# Side-chain changes in a minibinder against glutaredoxin

The target was a eukaryotic glutaredoxin.

Target sequence: MAMTKAKDLISSSPVVIFSKTYCPYCTSVKKLLSDLRAAYKAVELDTESDGAEIQAALAQLTGQRTVPNVFIGGKHIGGCDDTMALNKSGKLVPLLTEAGAIAATTASASS

Starting minibinder sequence: SLHHLSRRERRRELDRRYKEAFLEAAREHPDIAFRIWFALQEDEIRAMERDEDLSPDEVRRRMRRIVRRVAQ

Structure prediction before any mutation:
Amino acid sequence: MAMTKAKDLISSSPVVIFSKTYCPYCTSVKKLLSDLRAAYKAVELDTESDGAEIQAALAQLTGQRTVPNVFIGGKHIGGCDDTMALNKSGKLVPLLTEAGAIAATTASASS
Amino acid sequence: SLHHLSRRERRRELDRRYKEAFLEAAREHPDIAFRIWFALQEDEIRAMERDEDLSPDEVRRRMRRIVRRVAQ
């Protein structure tokens, strides 16, 4: 039940962040995505009645027990450090664009 | 005791106790709150896996040990 719900949530949005409302690293990831104008869905596990069970299911699916736990286009990205590393290497925006979380084009692409 | 509750209800209550302890510790030690967060998550996960019956005071004592360890 929690395993099925975790899988459904992962595929429910172009970006899904499994989060807790009081988590400082979760806030950092949300800020990065907002700065990039990326749409995301945050699942606040501390407000979900089955949040602990969902978190355990994510650990079985991904090997990651902690929040933030980030998925883009249904693919497991990792935590805050992993997301920041993708951004620093220039790989995050293309992933977000491919998933449909941000607009594919602007009026001008010149720097 | 919490053993009269379902496992889901016990985990939810334990998460709430860890949340309160974290917020208190982070307010007192804002400069290391990120490091406290990492240590806390592992401790909470182990407590839930073991289905431990920890009072709020017991969680706060564990939090104080985490703060001391992280501050070194």

All structures and binding effects described here were predicted by computation, not measured in a laboratory.

## Contacts around target Lys20, Tyr22 and Val67

The first candidate, p.Lys19Leu, replaced a lysine in binder helix 1 that lay against target Tyr22. Introduced into the starting binder, it was a predicted setback for binding. The variant could not be placed reliably on the target, so its contacts were unknown. A branched leucine may have followed the aromatic ring less well than the flexible stem of lysine.

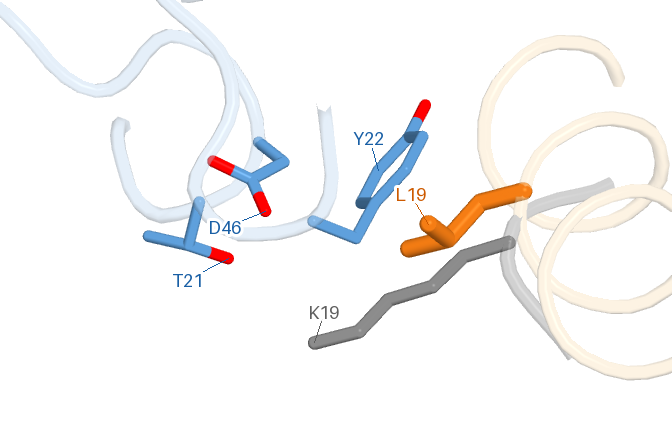
Binder p.Lys19Leu with target Thr21, Tyr22 and Asp46; in the close-ups, the old side chain is gray, the new one orange and target residues blue. These views use one predicted model apiece and draw its polar contacts as dashes; the text goes by what most predictions agree on, which may be fewer bonds.

The mutation p.Lys19Met put an unbranched side chain in place of the same lysine beside target Tyr22. This variant was predicted to be affinity-lowering, and its position on the target was also uncertain. Methionine resembles lysine in shape, so the two results together suggested that the charged tip mattered.

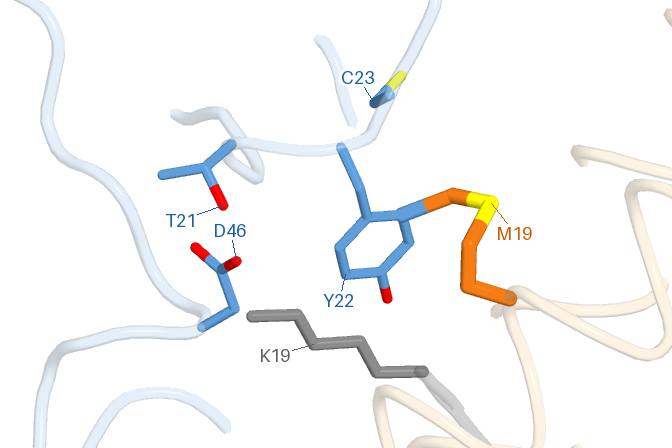
Binder p.Lys19Met with target Thr21, Tyr22, Cys23 and Asp46.

In binder helix 2, p.Gln41Phe replaced a glutamine that rested on target Thr66 and hydrogen-bonded to the backbone of target Val67. The predicted outcome was a loss of affinity, with no dependable model of the complex. A phenyl ring cannot replace an amide's hydrogen bond and may have left that backbone without a partner.

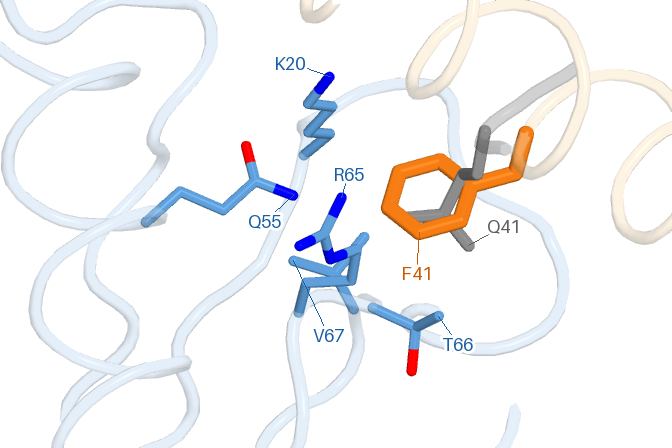
Binder p.Gln41Phe with target Lys20, Gln55, Arg65, Thr66 and Val67.

The candidate p.Asp15Arg reversed the charge of a helix 1 residue that formed a salt bridge with target Lys20. In this binder, it was a modelled setback for binding. No trustworthy arrangement emerged, but a long, positive side chain at this position could plausibly have repelled the lysine.

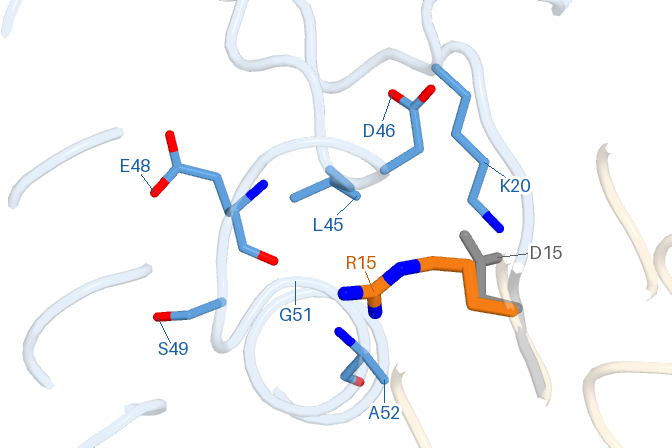
Binder p.Asp15Arg, laid onto the earlier design's pose, with target Lys20, Asp46, Glu48 and their neighbours.

With p.Phe22Val, binder helix 1 exchanged a ring that contacted target Tyr22 and Pro24 for a short, branched group. The variant was computed to be affinity-lowering, and its contacts could not be established. Valine is hydrophobic too, but probably lacked the reach to cover both target rings.

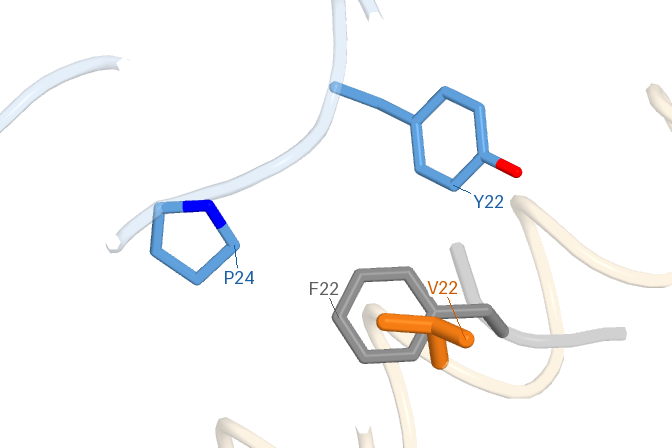
Binder p.Phe22Val with target Tyr22 and Pro24.

The mutation p.Gln41Arg revisited the binder glutamine that met target Thr66 and the Val67 backbone. The predicted outcome was reduced affinity, so the starting sequence remained the working design. No reliable complex was obtained. Arginine can donate hydrogen bonds, but its extra length may have misplaced them, and its charge may have been unwelcome near target Arg65.

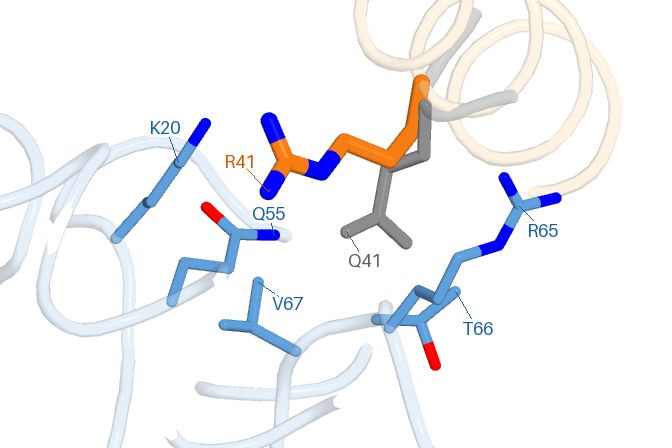
Binder p.Gln41Arg, superimposed on the earlier design's pose, with target Lys20, Gln55, Arg65, Thr66 and Val67.

## Binder helix 3 and the target's Pro24–Tyr25 patch

The candidate p.Asp57Glu lengthened an acidic side chain in binder helix 3 that had no lasting contact with the target. Introduced into this binder, it was a predicted improvement for binding and joined the working design. The glutamate made no lasting contact either, and binder Phe38 lost its packing against target Tyr25. The contacts did not explain the gain.

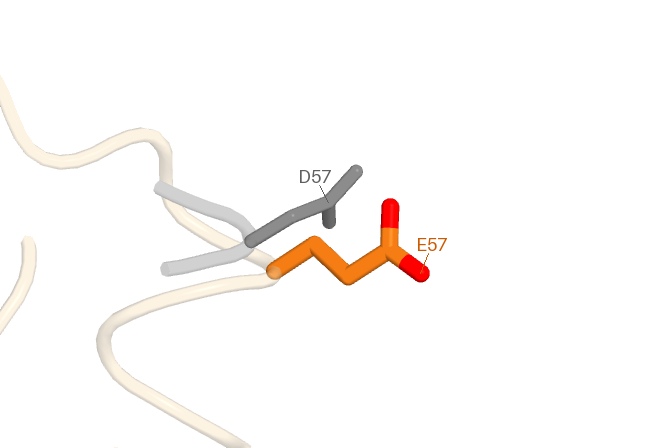
Binder p.Asp57Glu, with no target residue near enough to be drawn.

In helix 2, p.Phe34Trp enlarged a binder ring that sat against target Pro24 and Tyr25. The variant was predicted to be affinity-lowering and was dropped. Its placement was uncertain, but the larger indole may have fitted poorly where a phenyl ring had been accommodated.

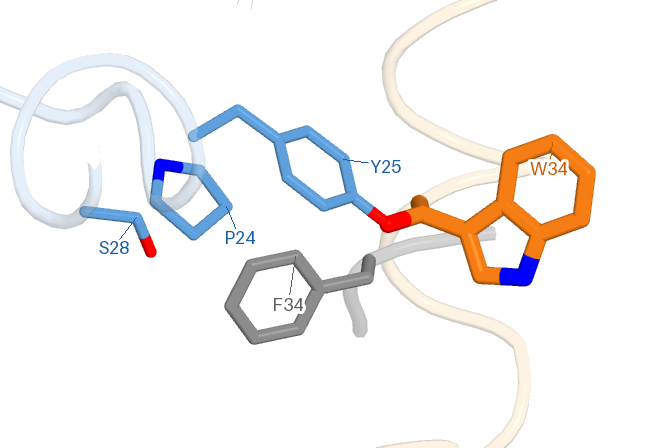
Binder p.Phe34Trp with target Pro24, Tyr25 and Ser28.

The next candidate combined p.Arg8Tyr, p.Phe34Met and p.Trp37Asp. Binder Arg8 had contacted target Ser49 and Asp50 and paired with Glu53. Binder Phe34 had covered target Pro24 and Tyr25, and binder Trp37 had spanned target Tyr22 through Tyr25. The predicted outcome was a large loss of affinity, without a credible bound arrangement. Removing a salt bridge and exchanging aromatic packing for a carboxylate could both have hurt, but no mutation could be singled out.

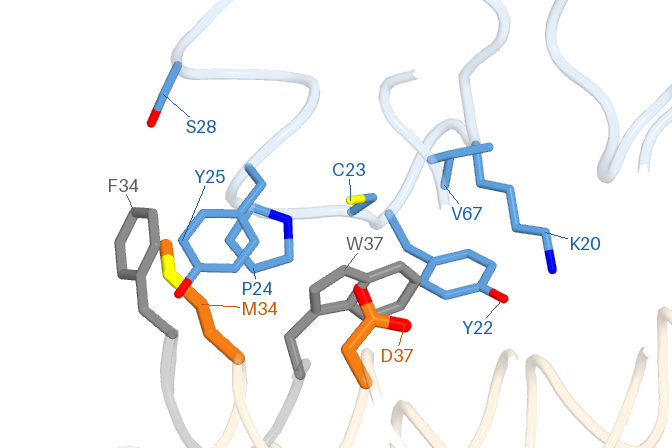
Binder p.Trp37Asp and p.Phe34Met with target Tyr22, Cys23, Pro24, Tyr25 and nearby residues.

Another candidate joined p.Leu23Lys, p.Phe34Trp and p.Glu44Ala. Binder Leu23 had only grazed target Tyr22, binder Phe34 had lain on target Pro24 and Tyr25, and binder Glu44 had formed a salt bridge with target Lys20. Together, the mutations were a major predicted setback for binding, and the working design stayed unchanged. New contacts could not be assigned. The tryptophan had been unfavourable alone, and removing an acidic partner of target Lys20 while adding a positive charge may have deepened the loss.

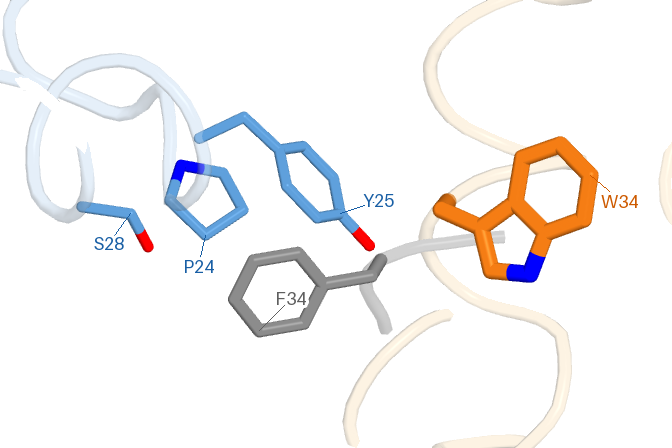
Binder p.Phe34Trp, from the combined candidate, with target Pro24, Tyr25 and Ser28.

## The surfaces near target Ala52 and Arg65

The mutation p.Met48Arg replaced a methionine in binder helix 2 that made only glancing contact with target Ala52. The variant was predicted to be strongly affinity-enhancing and became the working design. The arginine settled against target Ala52 and hydrogen-bonded to target Gln55. Its long stem and polar tip apparently gained enough to outweigh their closeness to the like charge of target Lys20.

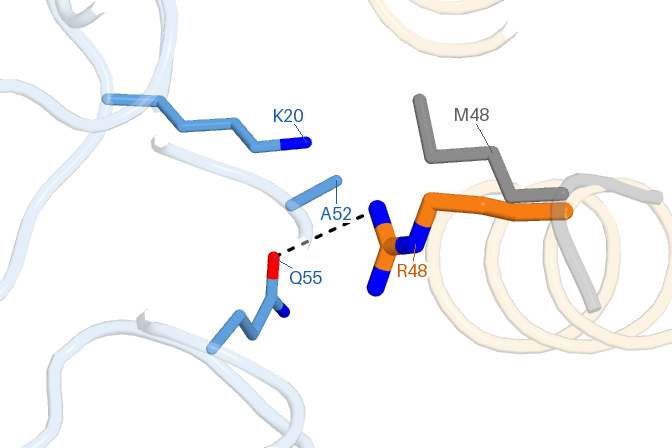
Binder p.Met48Arg with target Lys20, Ala52 and Gln55.

The mutations p.Ala33Val, p.Phe34Leu and p.Glu49Trp came together in helix 2. Binder Ala33 had brushed target Pro24, binder Phe34 had contacted target Pro24 and Tyr25, and binder Glu49 had paired with target Arg65. The predicted outcome was a steep loss of affinity, and none was kept. The bound geometry was unresolved. Loss of the ring, loss of the salt bridge or crowding by valine might each have contributed.

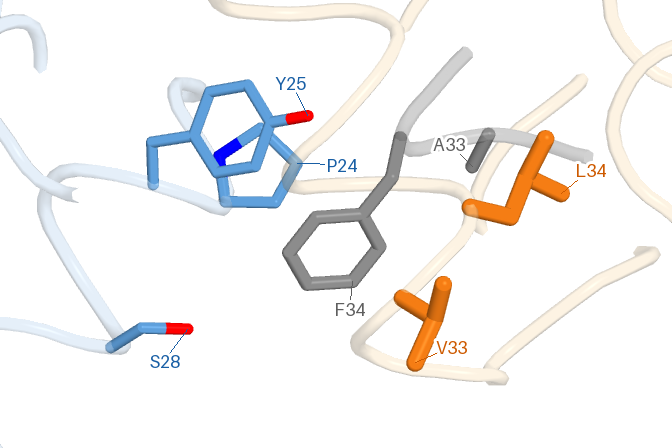
Binder p.Phe34Leu and p.Ala33Val with target Pro24, Tyr25 and Ser28.

The following candidate carried p.Asp15Glu, p.Trp37His and p.Arg48Gln. Binder Asp15 had bonded to target Lys20 and Tyr22, close to the like charge of Asp46. Binder Trp37 had covered target Tyr22 through Tyr25 and Val67, while binder Arg48 had engaged target Ala52 and Gln55. Introduced into this binder, the set was a large modelled setback for binding and was discarded.

The glutamate kept the bridge to target Lys20 and touched Asp46, but lacked the hydrogen bond to Tyr22. The histidine reached only target Tyr22, Cys23 and Pro24, and the glutamine held no stable contact. Elsewhere, binder Arg8 left target Ser49, and binder Glu42 and Glu44 lost their bridges to target Arg65 and Lys20, respectively. The loss probably reflected this widespread loosening.

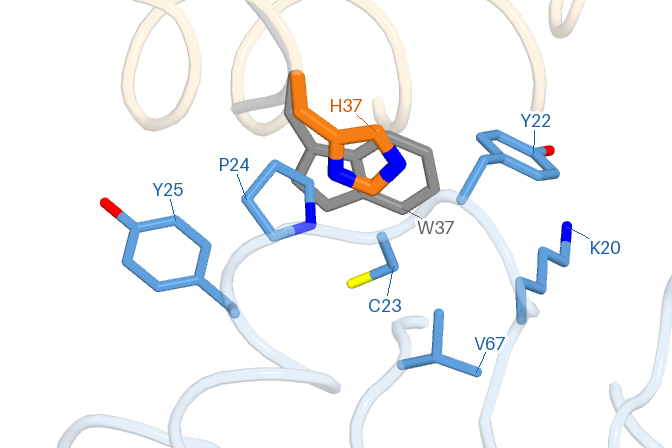
Binder p.Trp37His with target Lys20, Tyr22, Cys23, Pro24, Tyr25 and Val67.

The combination p.Arg8Thr, p.Arg11Lys and p.Ile45Tyr altered both contacting helices. Binder Arg8 had lain against target Ser49 and Asp50, binder Arg11 against target Ala52 and Glu53, and each had formed a salt bridge with that glutamate. Binder Ile45 had rested on target Arg65 and Thr66. The variant was computed to be strongly affinity-lowering and was not retained. It could not be positioned with confidence. Weaker charge pairing or crowding by tyrosine were possible causes that this candidate could not separate.

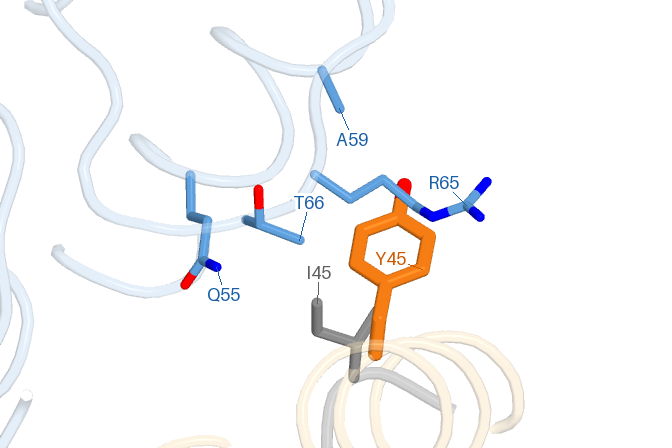
Binder p.Ile45Tyr with target Gln55, Ala59, Arg65 and Thr66.

## Across the interface, from target Tyr25 to Gln55

Next came p.Arg11Asp, p.Trp37Ser and p.Phe38Arg. Binder Arg11 had contacted target Ala52 and paired with Glu53, binder Trp37 had covered target Tyr22 through Tyr25 and Val67, and binder Phe38 had scarcely reached target Tyr25. The predicted outcome was a gain of affinity, and all three mutations entered the working design.

Binder Asp11 retained contact with target Ala52, and binder Ser37 with target Pro24. Binder Arg38 lay against target Tyr25 and formed a salt bridge with target Asp81. Binder Arg12 gained a hydrogen bond to the backbone of target Glu48, while binder Lys19 lost a bridge to target Asp46. The new arginine may have compensated for the lost tryptophan packing, although its contribution was never isolated.

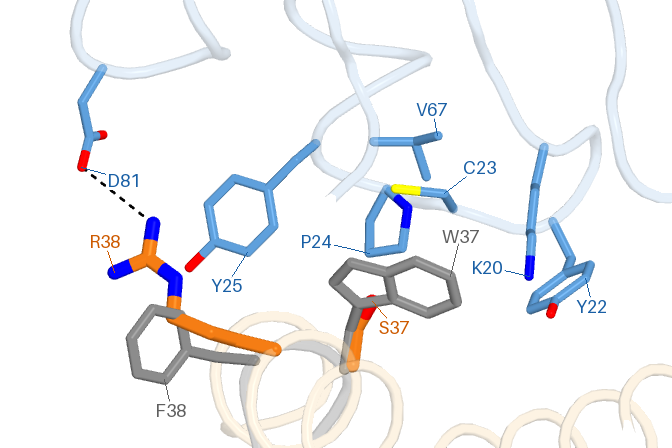
Binder p.Trp37Ser and p.Phe38Arg with target Tyr22, Pro24, Tyr25, Asp81 and surrounding residues.

In this new background, p.Gln41Arg again replaced the binder glutamine that touched target Thr66 and bonded to the Val67 backbone. Here it was a severe predicted setback for binding, and glutamine stayed. Once more, no dependable complex emerged. All the substitutions at this position were consistent with a need for a compact, neutral hydrogen-bonding group.

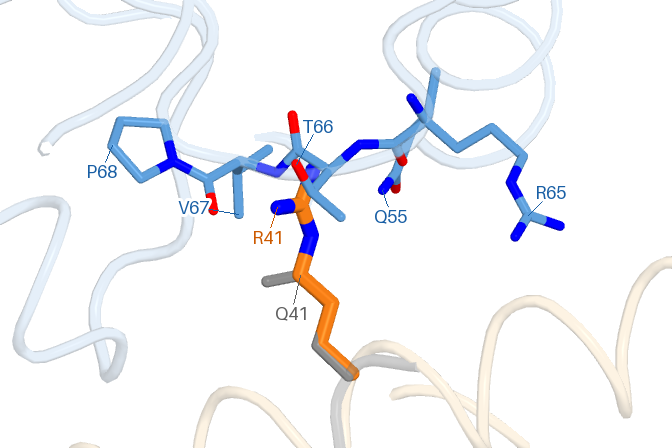
Binder p.Gln41Arg, laid onto the earlier design's pose, with target Gln55, Arg65, Thr66, Val67 and Pro68.

The candidate p.Asp15Tyr replaced the binder aspartate that formed a salt bridge with target Lys20 and a hydrogen bond with Tyr22. The variant was predicted to be roughly affinity-preserving and was not carried forward. The tyrosine nestled against target Lys20, Leu45, Asp46, Gly51 and Ala52, hydrogen-bonding to Gln55 and to the backbones of Gly51 and Ala52. However, binder Arg8 lost contact with target Asp50, and binder Arg12 lost its bond to target Glu48. The new interactions seemed only to balance those given up.

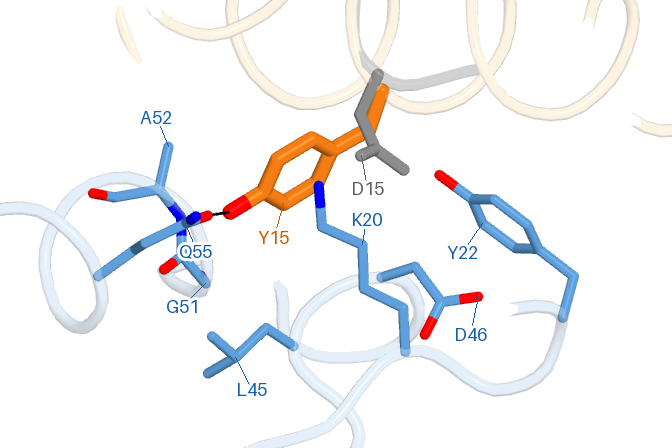
Binder p.Asp15Tyr with target Lys20, Tyr22, Leu45, Asp46, Gly51, Ala52 and Gln55.

On its own, p.Arg48Gln shortened and neutralised the binder side chain that lay on target Ala52 and bonded to Gln55, near Lys20. The predicted outcome was a loss of affinity, so arginine stayed. Glutamine merely skimmed target Ala52 and made no bond to Gln55, and binder Arg12 lost its bond to the target Glu48 backbone. As with methionine earlier, avoiding the like charge apparently counted for less than reaching target Gln55 with a hydrogen-bond donor.

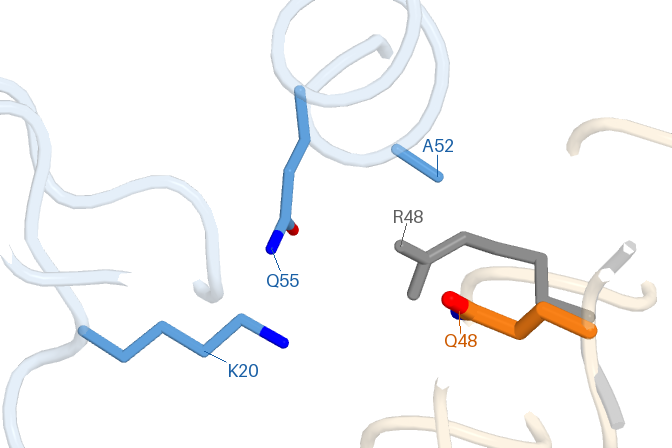
Binder p.Arg48Gln with target Lys20, Ala52 and Gln55.

## The interface as a whole

The best design carried p.Arg11Asp, p.Trp37Ser, p.Phe38Arg, p.Met48Arg and p.Asp57Glu, and its predicted binding was far better than that of the starting design.

Final minibinder sequence: SLHHLSRRERDRELDRRYKEAFLEAAREHPDIAFRISRALQEDEIRARERDEDLSPEEVRRRMRRIVRRVAQ

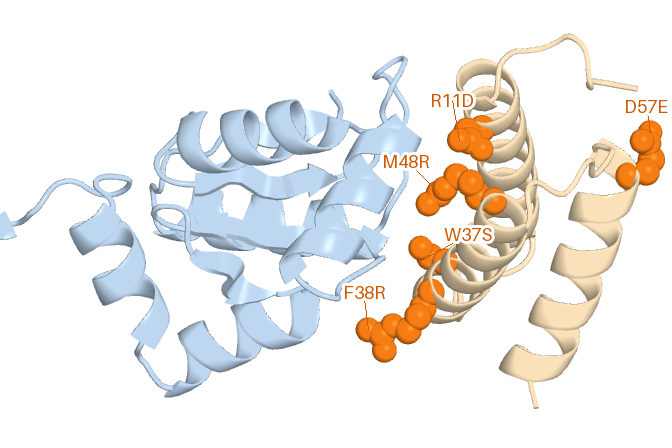
The whole final complex, with the target in pale blue, the binder in pale orange and side chains that differ from the start as orange spheres.

The final interface was modelled with confidence. Over target Tyr22, Pro24 and Tyr25, the predictions favoured phenylalanines at binder positions 22 and 34, with lysine at 19. They also favoured glutamine at binder position 41 for the target Val67 backbone, and arginine at 48 to reach target Ala52 and Gln55. Binder Arg38, paired with target Asp81, was supported only in combination with binder Asp11 and Ser37. Binder Glu57 helped for no evident structural reason.

Complementary charges surrounded these contacts: binder Asp15 and Glu44 faced target Lys20, binder Glu42 and Glu49 faced target Arg65, and binder Arg8 faced target Glu53. Of these binder positions, only 15 was varied alone, and it tolerated tyrosine. Binder Arg12 added a backbone hydrogen bond at target Glu48, and binder Ile45 supplied nonpolar packing against target Arg65 and Thr66.

In the binder, the predictions argued against a positive charge at 15, a purely hydrophobic chain at 19, a small side chain at 22, a larger ring at 34, bulkier replacements at 41 and a shorter, neutral residue at 48.